Student: The target is a DUF3303 family protein from Microbulbifer, possibly one domain of it: MRLMMQILIPVEKGNNAVADGTMAAAMKKFSDLAKPEAAYFFVSEGKRAAIFIFDESDQAKLVQYNEPLFAALNADVRITPVLVADELEGNL

The starting design is a 93-residue minibinder: MTDEELEALAEKIRGMSNLEAAAELVEHGFAVALSPGPDGEPKLEVEIYQDLPAFLDALKDPSSPSSKAFRSPEDLARKERLRRRIQEVLAER

Co-folded model of the target and the binder:
């Protein structure tokens, strides 16, 4: 199942995590585990934000992916099943 | 999703942590939101049932009866009842 994960990092926690290297470590750990097919980093609501697109069929791995984000970054996370154009049949 | 499938899912998530329940709900076509909670435990909120198979059907044949039912007031009301039932079970844990 293809998933879109959206994260939003609190301003103060995000600033501290960049300064002490925790941001880079948390992002690397997630990327090594989930191996996202796409990753986007931006600012939303004045906060550091990211979107990851990844394929996941194992519920235990999904739990494993989220734990570092909460422990390290205290992030708000939204997870939504998504489709790519090829899955929408026809020439989208 | 049938009412029987919903109740089976509701019973299954009753014994799960919030992270485990989030994974199970996504598997069954719900979107979820996880936010910081007390003592580092994430707070889980379930969002409306996404119904991706019905979305695909609506794109394929916009004039079909199933396409006209997709996102009708009746369809949205049913999907809100699904969300509320799951949210109720999460609150009962």
């Amino acid at each position: 199942m293809r998933l879109m994960m959206q994260i939003l990092i609190p301003v103060e926690k995000g600033n501290n995590a960049v300064a002490d290297g925790t941001m880079a470590a948390a992002m690397k750990k997630f990327s090594d585990l989930a191996k996202p097919e796409a990753a986007y980093f931006f600012v939303s609501e004045g906060k550091r934000a990211a979107i990851f697109i990844f394929d996941e069929s194992d519920q235990a791995k999904l739990v494993q992916y989220n734990e570092p984000l909460f422990a390290a970054l205290n992030a708000d996370v939204r997870i939504t099943p998504v489709l790519v154009a090829d899955e929408l049949e026809g020439n989208l | 999703m049938t009412d029987e499938e919903l109740e089976a899912l509701a019973e299954k998530i009753r014994g799960m942590s919030n992270l485990e329940a989030a994974a199970e709900l996504v598997e069954h076509g719900f979107a979820v939101a996880l936010s910081p909670g007390p003592d580092g435990e994430p707070k889980l909120e379930v969002e409306i049932y996404q119904d991706l198979p019905a979305f695909l059907d609506a794109l394929k044949d916009p004039s079909s009866p199933s396409s006209k039912a997709f996102r009708s007031p009746e369809d949205l009301a049913r999907k809100e009842r699904l969300r509320r039932r799951i949210q109720e079970v999460l609150a009962e844990r």

Where do they meet?

Tutor: Binder helix 2 lies against the target's helical residues Gln59, Leu62, Val63 and Phe70. Binder strand 1 pairs with a target strand through backbone hydrogen bonds to Val77 and Ile79, and binder helix 3 covers a nonpolar patch of target Pro81, Leu83 and Leu88. All structures and outcomes here are computed predictions, with nothing measured in a lab.

Student: Calling the best design so far the parent, what does F55Y do?

Tutor: It gives a predicted gain and becomes the parent. In helix 3, Phe55 grazes target Leu83 and Leu88, whereas Tyr55 grazes Leu88 and Leu92. Binder Leu52 also picks up target Val82, so the helix may settle better, though such light contacts leave the cause uncertain.

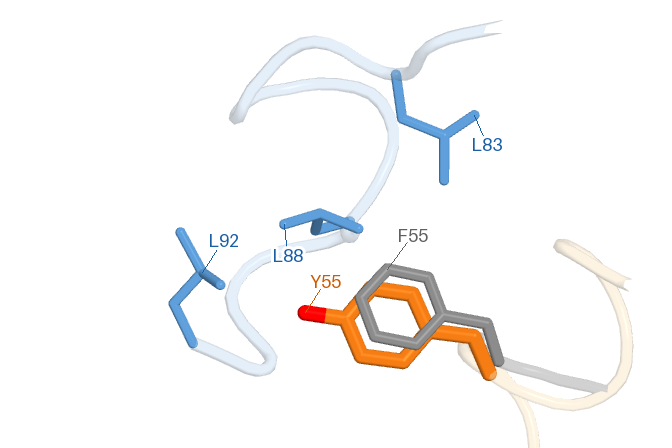
F55Y, with the old side chain gray, the new one orange, and target Leu83, Leu88 and Leu92 blue. In every panel, a dashed line is a polar contact in that particular model; the text follows the consensus of the predictions, so the two can differ.

Student: What about L56E?

Tutor: Predicted affinity falls. Leu56, in helix 3, rests on target Leu83 and Leu88, while glutamate only brushes them and Glu87. A charge probably suits this greasy patch poorly, especially near another acid.

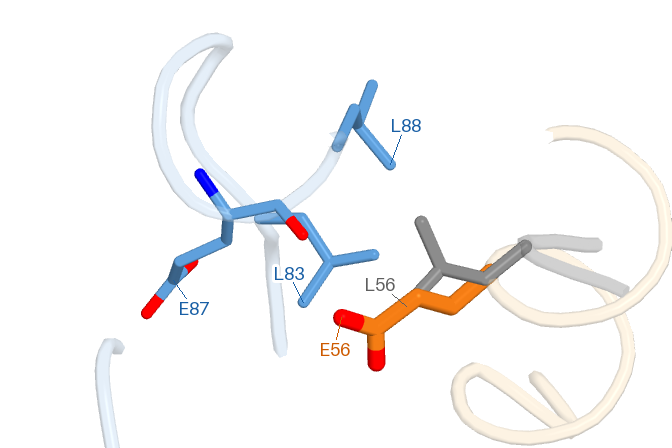
L56E beside target Leu83, Glu87 and Leu88.

Student: And L52W?

Tutor: That mutant underperforms in silico. Leu52, also in helix 3, covers target Pro81, Val82 and Leu83. Tryptophan adds a hydrogen bond to Pro81's backbone but loses Val82, suggesting that fit matters more than the extra bond.

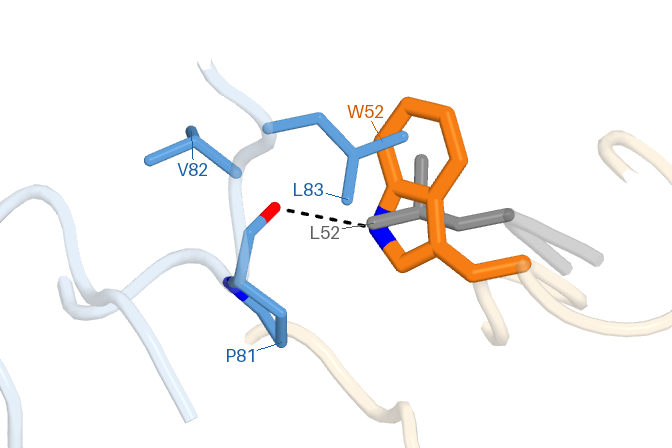
L52W with target Pro81, Val82 and Leu83.

Student: How do E20F and A23V fare together?

Tutor: They bring a large predicted loss. In the parent's helix 2, Glu20 makes a backbone hydrogen bond to target Gln59, and Ala23 nestles against Gln59 and Leu62. The mutant cannot be placed reliably. Valine may crowd a tight spot, but neither substitution is isolated.

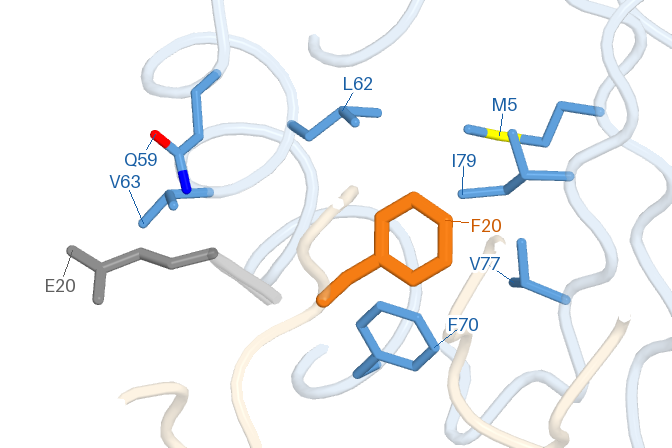
E20F, overlaid on the parent's pose, near target Gln59, Leu62 and Val63.

Student: What of L19K, F30N, A31S and L59M?

Tutor: Predicted affinity is lower. Leu19 in helix 2 touches target Val63, Asn66 and Phe70; lysine trades the latter two for a salt bridge to Glu67. On strand 1, position 30 stays marginal and Ser31 adds a hydrogen bond to target Thr80. In helix 3, Met59 meets target Leu88 and Leu92 instead of Asn91. Lost nonpolar packing may outweigh the new polar bonds.

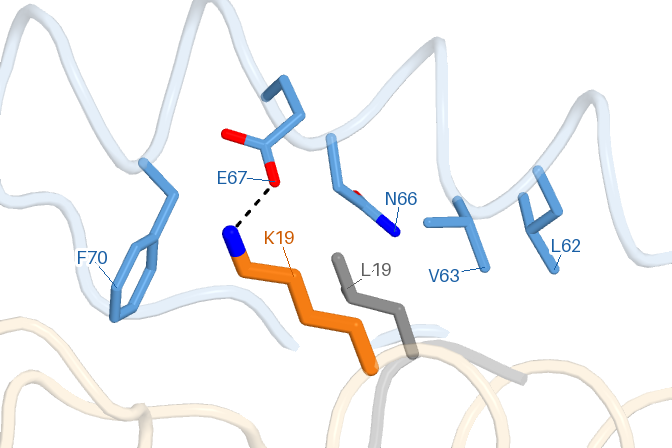
L19K among target Val63, Asn66, Glu67 and Phe70.

Student: And L52D with L56A?

Tutor: Predicted affinity falls steeply, leaving no trustworthy pose. The two leucines cover target Pro81, Val82, Leu83 and Leu88, and a carboxylate and a methyl group probably cannot replace that hydrophobic surface.

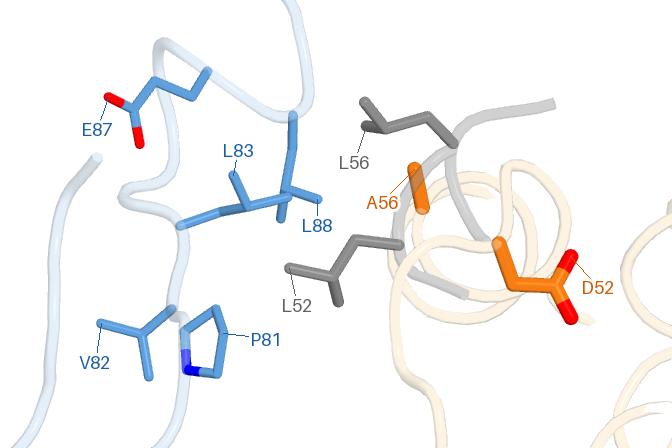
L52D and L56A with target Pro81, Val82, Leu83 and Leu88.

Student: What happens with L56I and L59V?

Tutor: Predicted affinity rises, and both join Tyr55 in the parent. Ile56 keeps target Leu83 but releases Leu88, which Val59 takes up while retaining Asn91. The two branched, nonpolar side chains seem to share the patch well. Binder Glu27 also gains contact with target Gln59.

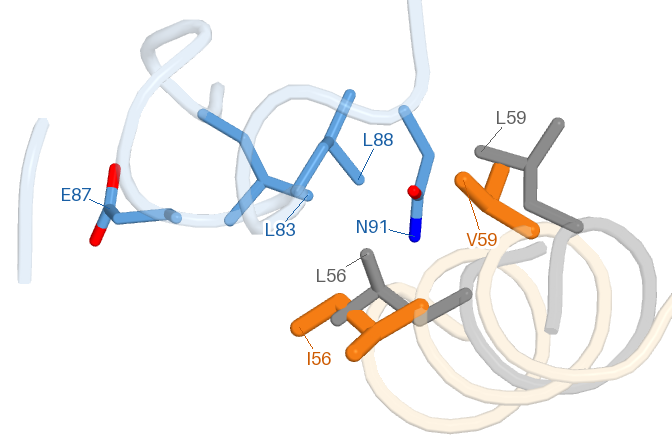
L56I and L59V beside target Leu83, Leu88 and Asn91.

Student: How about L34G with Y55T?

Tutor: The predicted loss is large, and the binder's placement becomes uncertain. In the parent, Leu34 on strand 1 leans on target Phe70 and pairs with Val77's backbone, while Tyr55 now rests on target Leu83 and Leu88. Both substitutions remove bulk, and glycine may also loosen the strand.

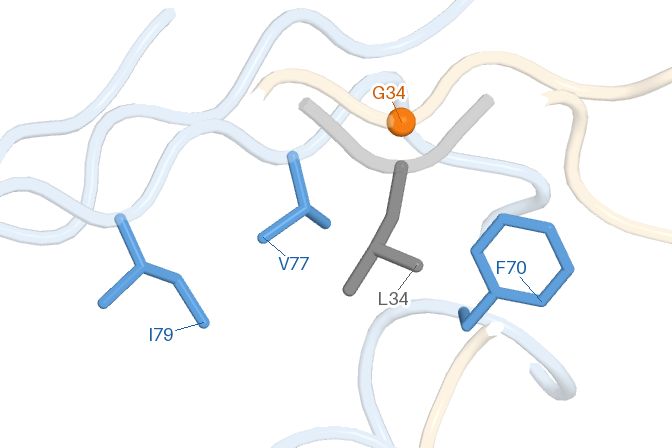
L34G near target Phe70, Val77 and Ile79.

Student: What does E27M do?

Tutor: Predicted affinity is essentially unchanged, so the parent stays. Glu27 in helix 2 touches target Gln59, and methionine also reaches Glu56, Ser57 and Leu62. The wider contact brings no evident benefit.

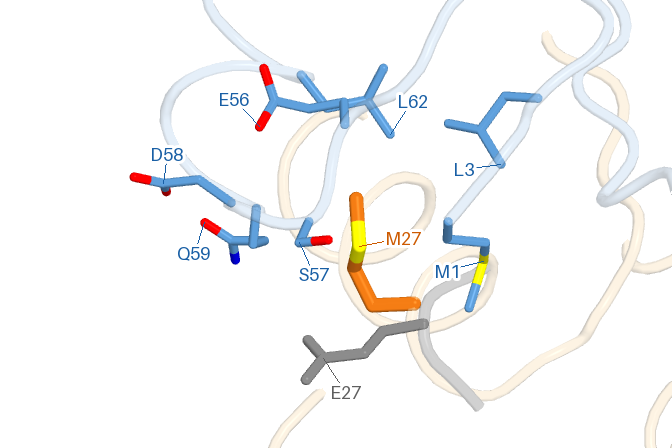
E27M with target Glu56, Ser57, Gln59 and Leu62.

Student: And L19Y, E27S, A31V and I56Y?

Tutor: This mutant underperforms badly in silico. Tyr19 adds target Glu67 and Val31 adds target Arg78, but Ser27 drops target Gln59, and Tyr56 shifts from target Leu83 to Leu88 and Leu92. Binder Leu52, Val59 and Lys60 all lose contacts, so the bulky ring at 56 may displace helix 3, though no single cause is established.

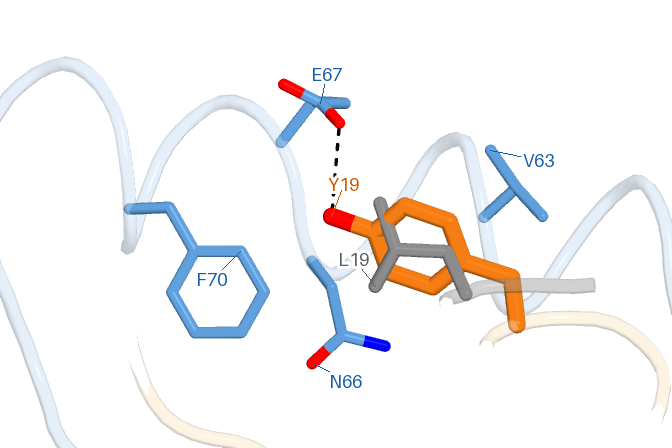
L19Y among target Val63, Asn66, Glu67 and Phe70.

Student: What about E27D with Y55Q?

Tutor: Predicted affinity is far lower. The shorter Asp27 only skims target Met1 and Gln59, and Gln55 gives up tyrosine's hold on target Leu83 and Leu88. Binder Leu52 loses target Val82, and binder Lys60 its salt bridge to target Glu89. The ring may help seat helix 3, but Asp27 could contribute too.

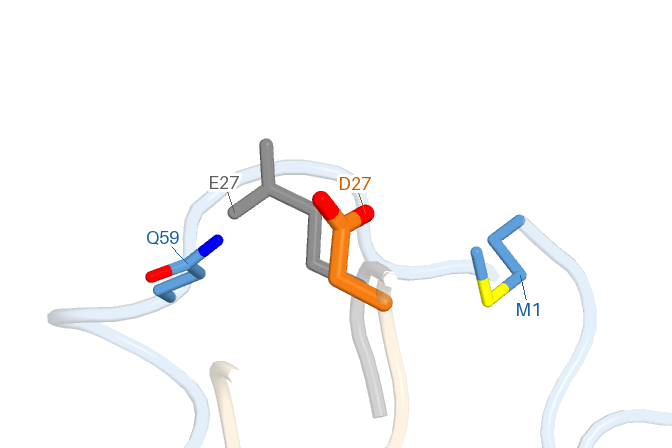
E27D beside target Met1 and Gln59.

Student: How does E47S fare?

Tutor: It is a predicted loss. Glu47 on strand 2 forms a salt bridge with target Arg78, whereas short, neutral serine makes no lasting contact. As a lone substitution, it suggests that the charge pair is useful.

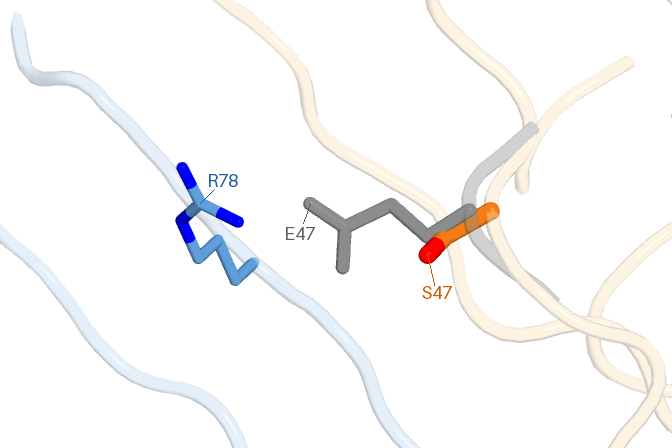
E47S with target Arg78.

Student: What does L52W do in the present parent?

Tutor: Predicted affinity falls sharply. Tryptophan again exchanges target Val82 for a hydrogen bond to Pro81's backbone. Now binder Val59 also loses target Asn91, and binder Lys60 loses target Glu89, as though the large ring disturbs packing further along the helix.

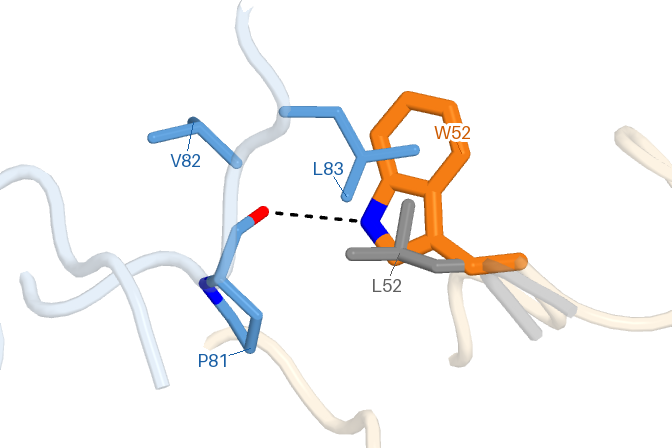
L52W against target Pro81, Val82 and Leu83.

Student: And L19F, A31E, L34F and Q50R?

Tutor: Together they underperform in silico. Phe19 adds target Glu67, Glu31 bonds with target Arg78 and Thr80, and Arg50, in a loop, extends to target Pro81. Phe34 keeps the backbone pairing with target Val77 but leaves Phe70. That loss might offset the additions, though the contacts don't settle it.

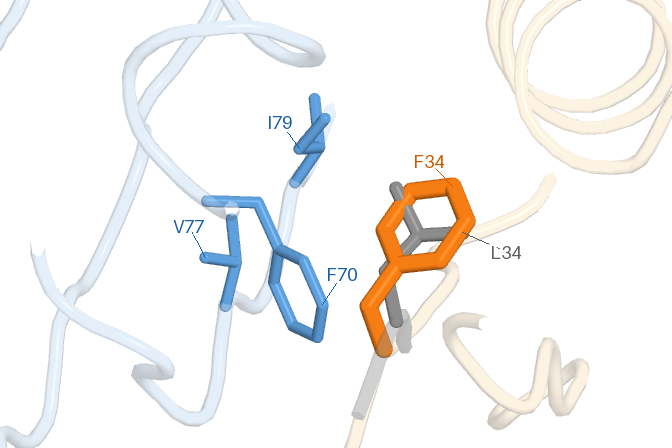
L34F near target Phe70, Val77 and Ile79.

Student: What of L52I with I56L?

Tutor: Predicted affinity is lower. Ile52 keeps target Leu83 but misses Pro81 and Val82. Leu56 holds target Leu83 and adds Asn91, while binder Val59 loses target Leu88 and Asn91. Since leucine and isoleucine are isomers, shape apparently matters here as well as greasiness.

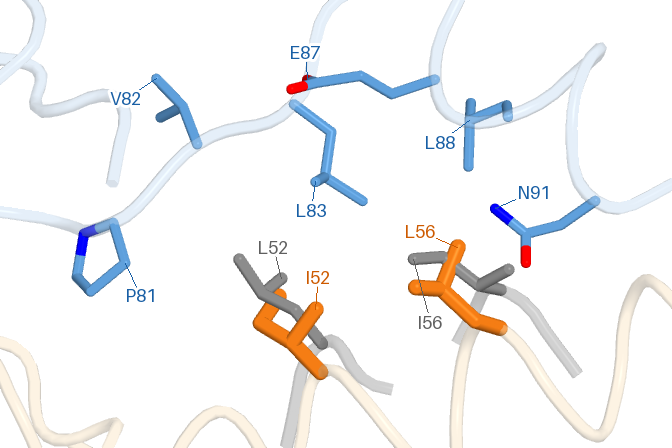
L52I and I56L with target Pro81, Val82, Leu83, Leu88 and Asn91.

Student: How about E27M, A31S, I48S and K68R?

Tutor: The mutant outperforms the parent in silico, and all four carry forward. Met27 exchanges target Gln59 for Glu56, Ser57 and Leu62, and Ser31 sits on target Thr80 as alanine does. Positions 48, in strand 2, and 68, in helix 4, have no stable target contact before or after. E27M alone is neutral, so the gain seems to need at least one companion, for reasons the contacts don't reveal.

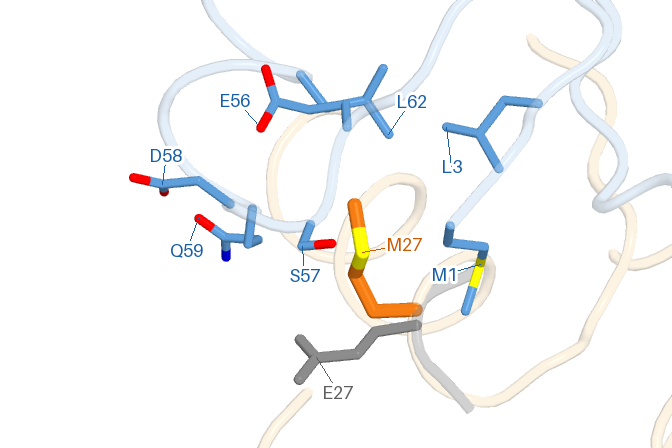
E27M beside target Glu56, Ser57, Gln59 and Leu62.

Student: And L52M with K60N?

Tutor: They give a predicted loss. Met52 keeps target Pro81 and Leu83 but not Val82, and neutral Asn60 in helix 3 forfeits the salt bridge to target Glu89. Either change could be responsible.

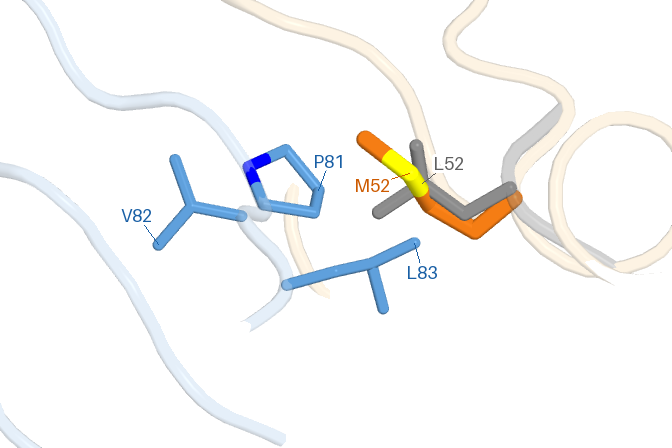
L52M with target Pro81, Val82 and Leu83.

Student: Which design comes out best overall?

Tutor: The one carrying E27M, A31S, I48S, F55Y, L56I, L59V and K68R. Its predicted affinity is far higher than the start's, and its interface is modelled with confidence: MTDEELEALAEKIRGMSNLEAAAELVMHGFSVALSPGPDGEPKLEVESYQDLPAYIDAVKDPSSPSSRAFRSPEDLARKERLRRRIQEVLAER

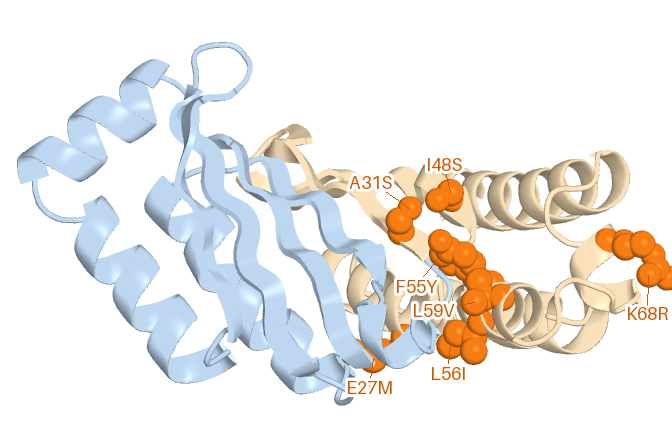
The final complex, with the target pale blue, the binder pale orange and side chains that differ from the start as orange spheres.

Student: So what does this target want from a binder?

Tutor: The predictions favor closely fitted nonpolar packing from helix 3. Leu52 spans target Pro81, Val82 and Leu83, and every mutant replacing it underperforms, though only tryptophan appears alone. Aromatic Tyr55 and compact Ile56 and Val59 together cover target Leu83 and Leu88.

They also favor leucines at binder positions 19 and 34 against target Phe70, and a small Ala23 by target Leu62, although that evidence comes from combined substitutions. Binder Val26 and Met27 meet Leu62 too, while binder Val32 and Leu34 supply the strand pairing. An acid at 47 suits target Arg78, and a base at 60 probably suits target Glu89.

They disfavor acids or oversized rings at binder positions 52 and 56, and mutants that strip bulk from 34 or 55. A new hydrogen bond or salt bridge looks like a poor trade when it costs existing nonpolar packing.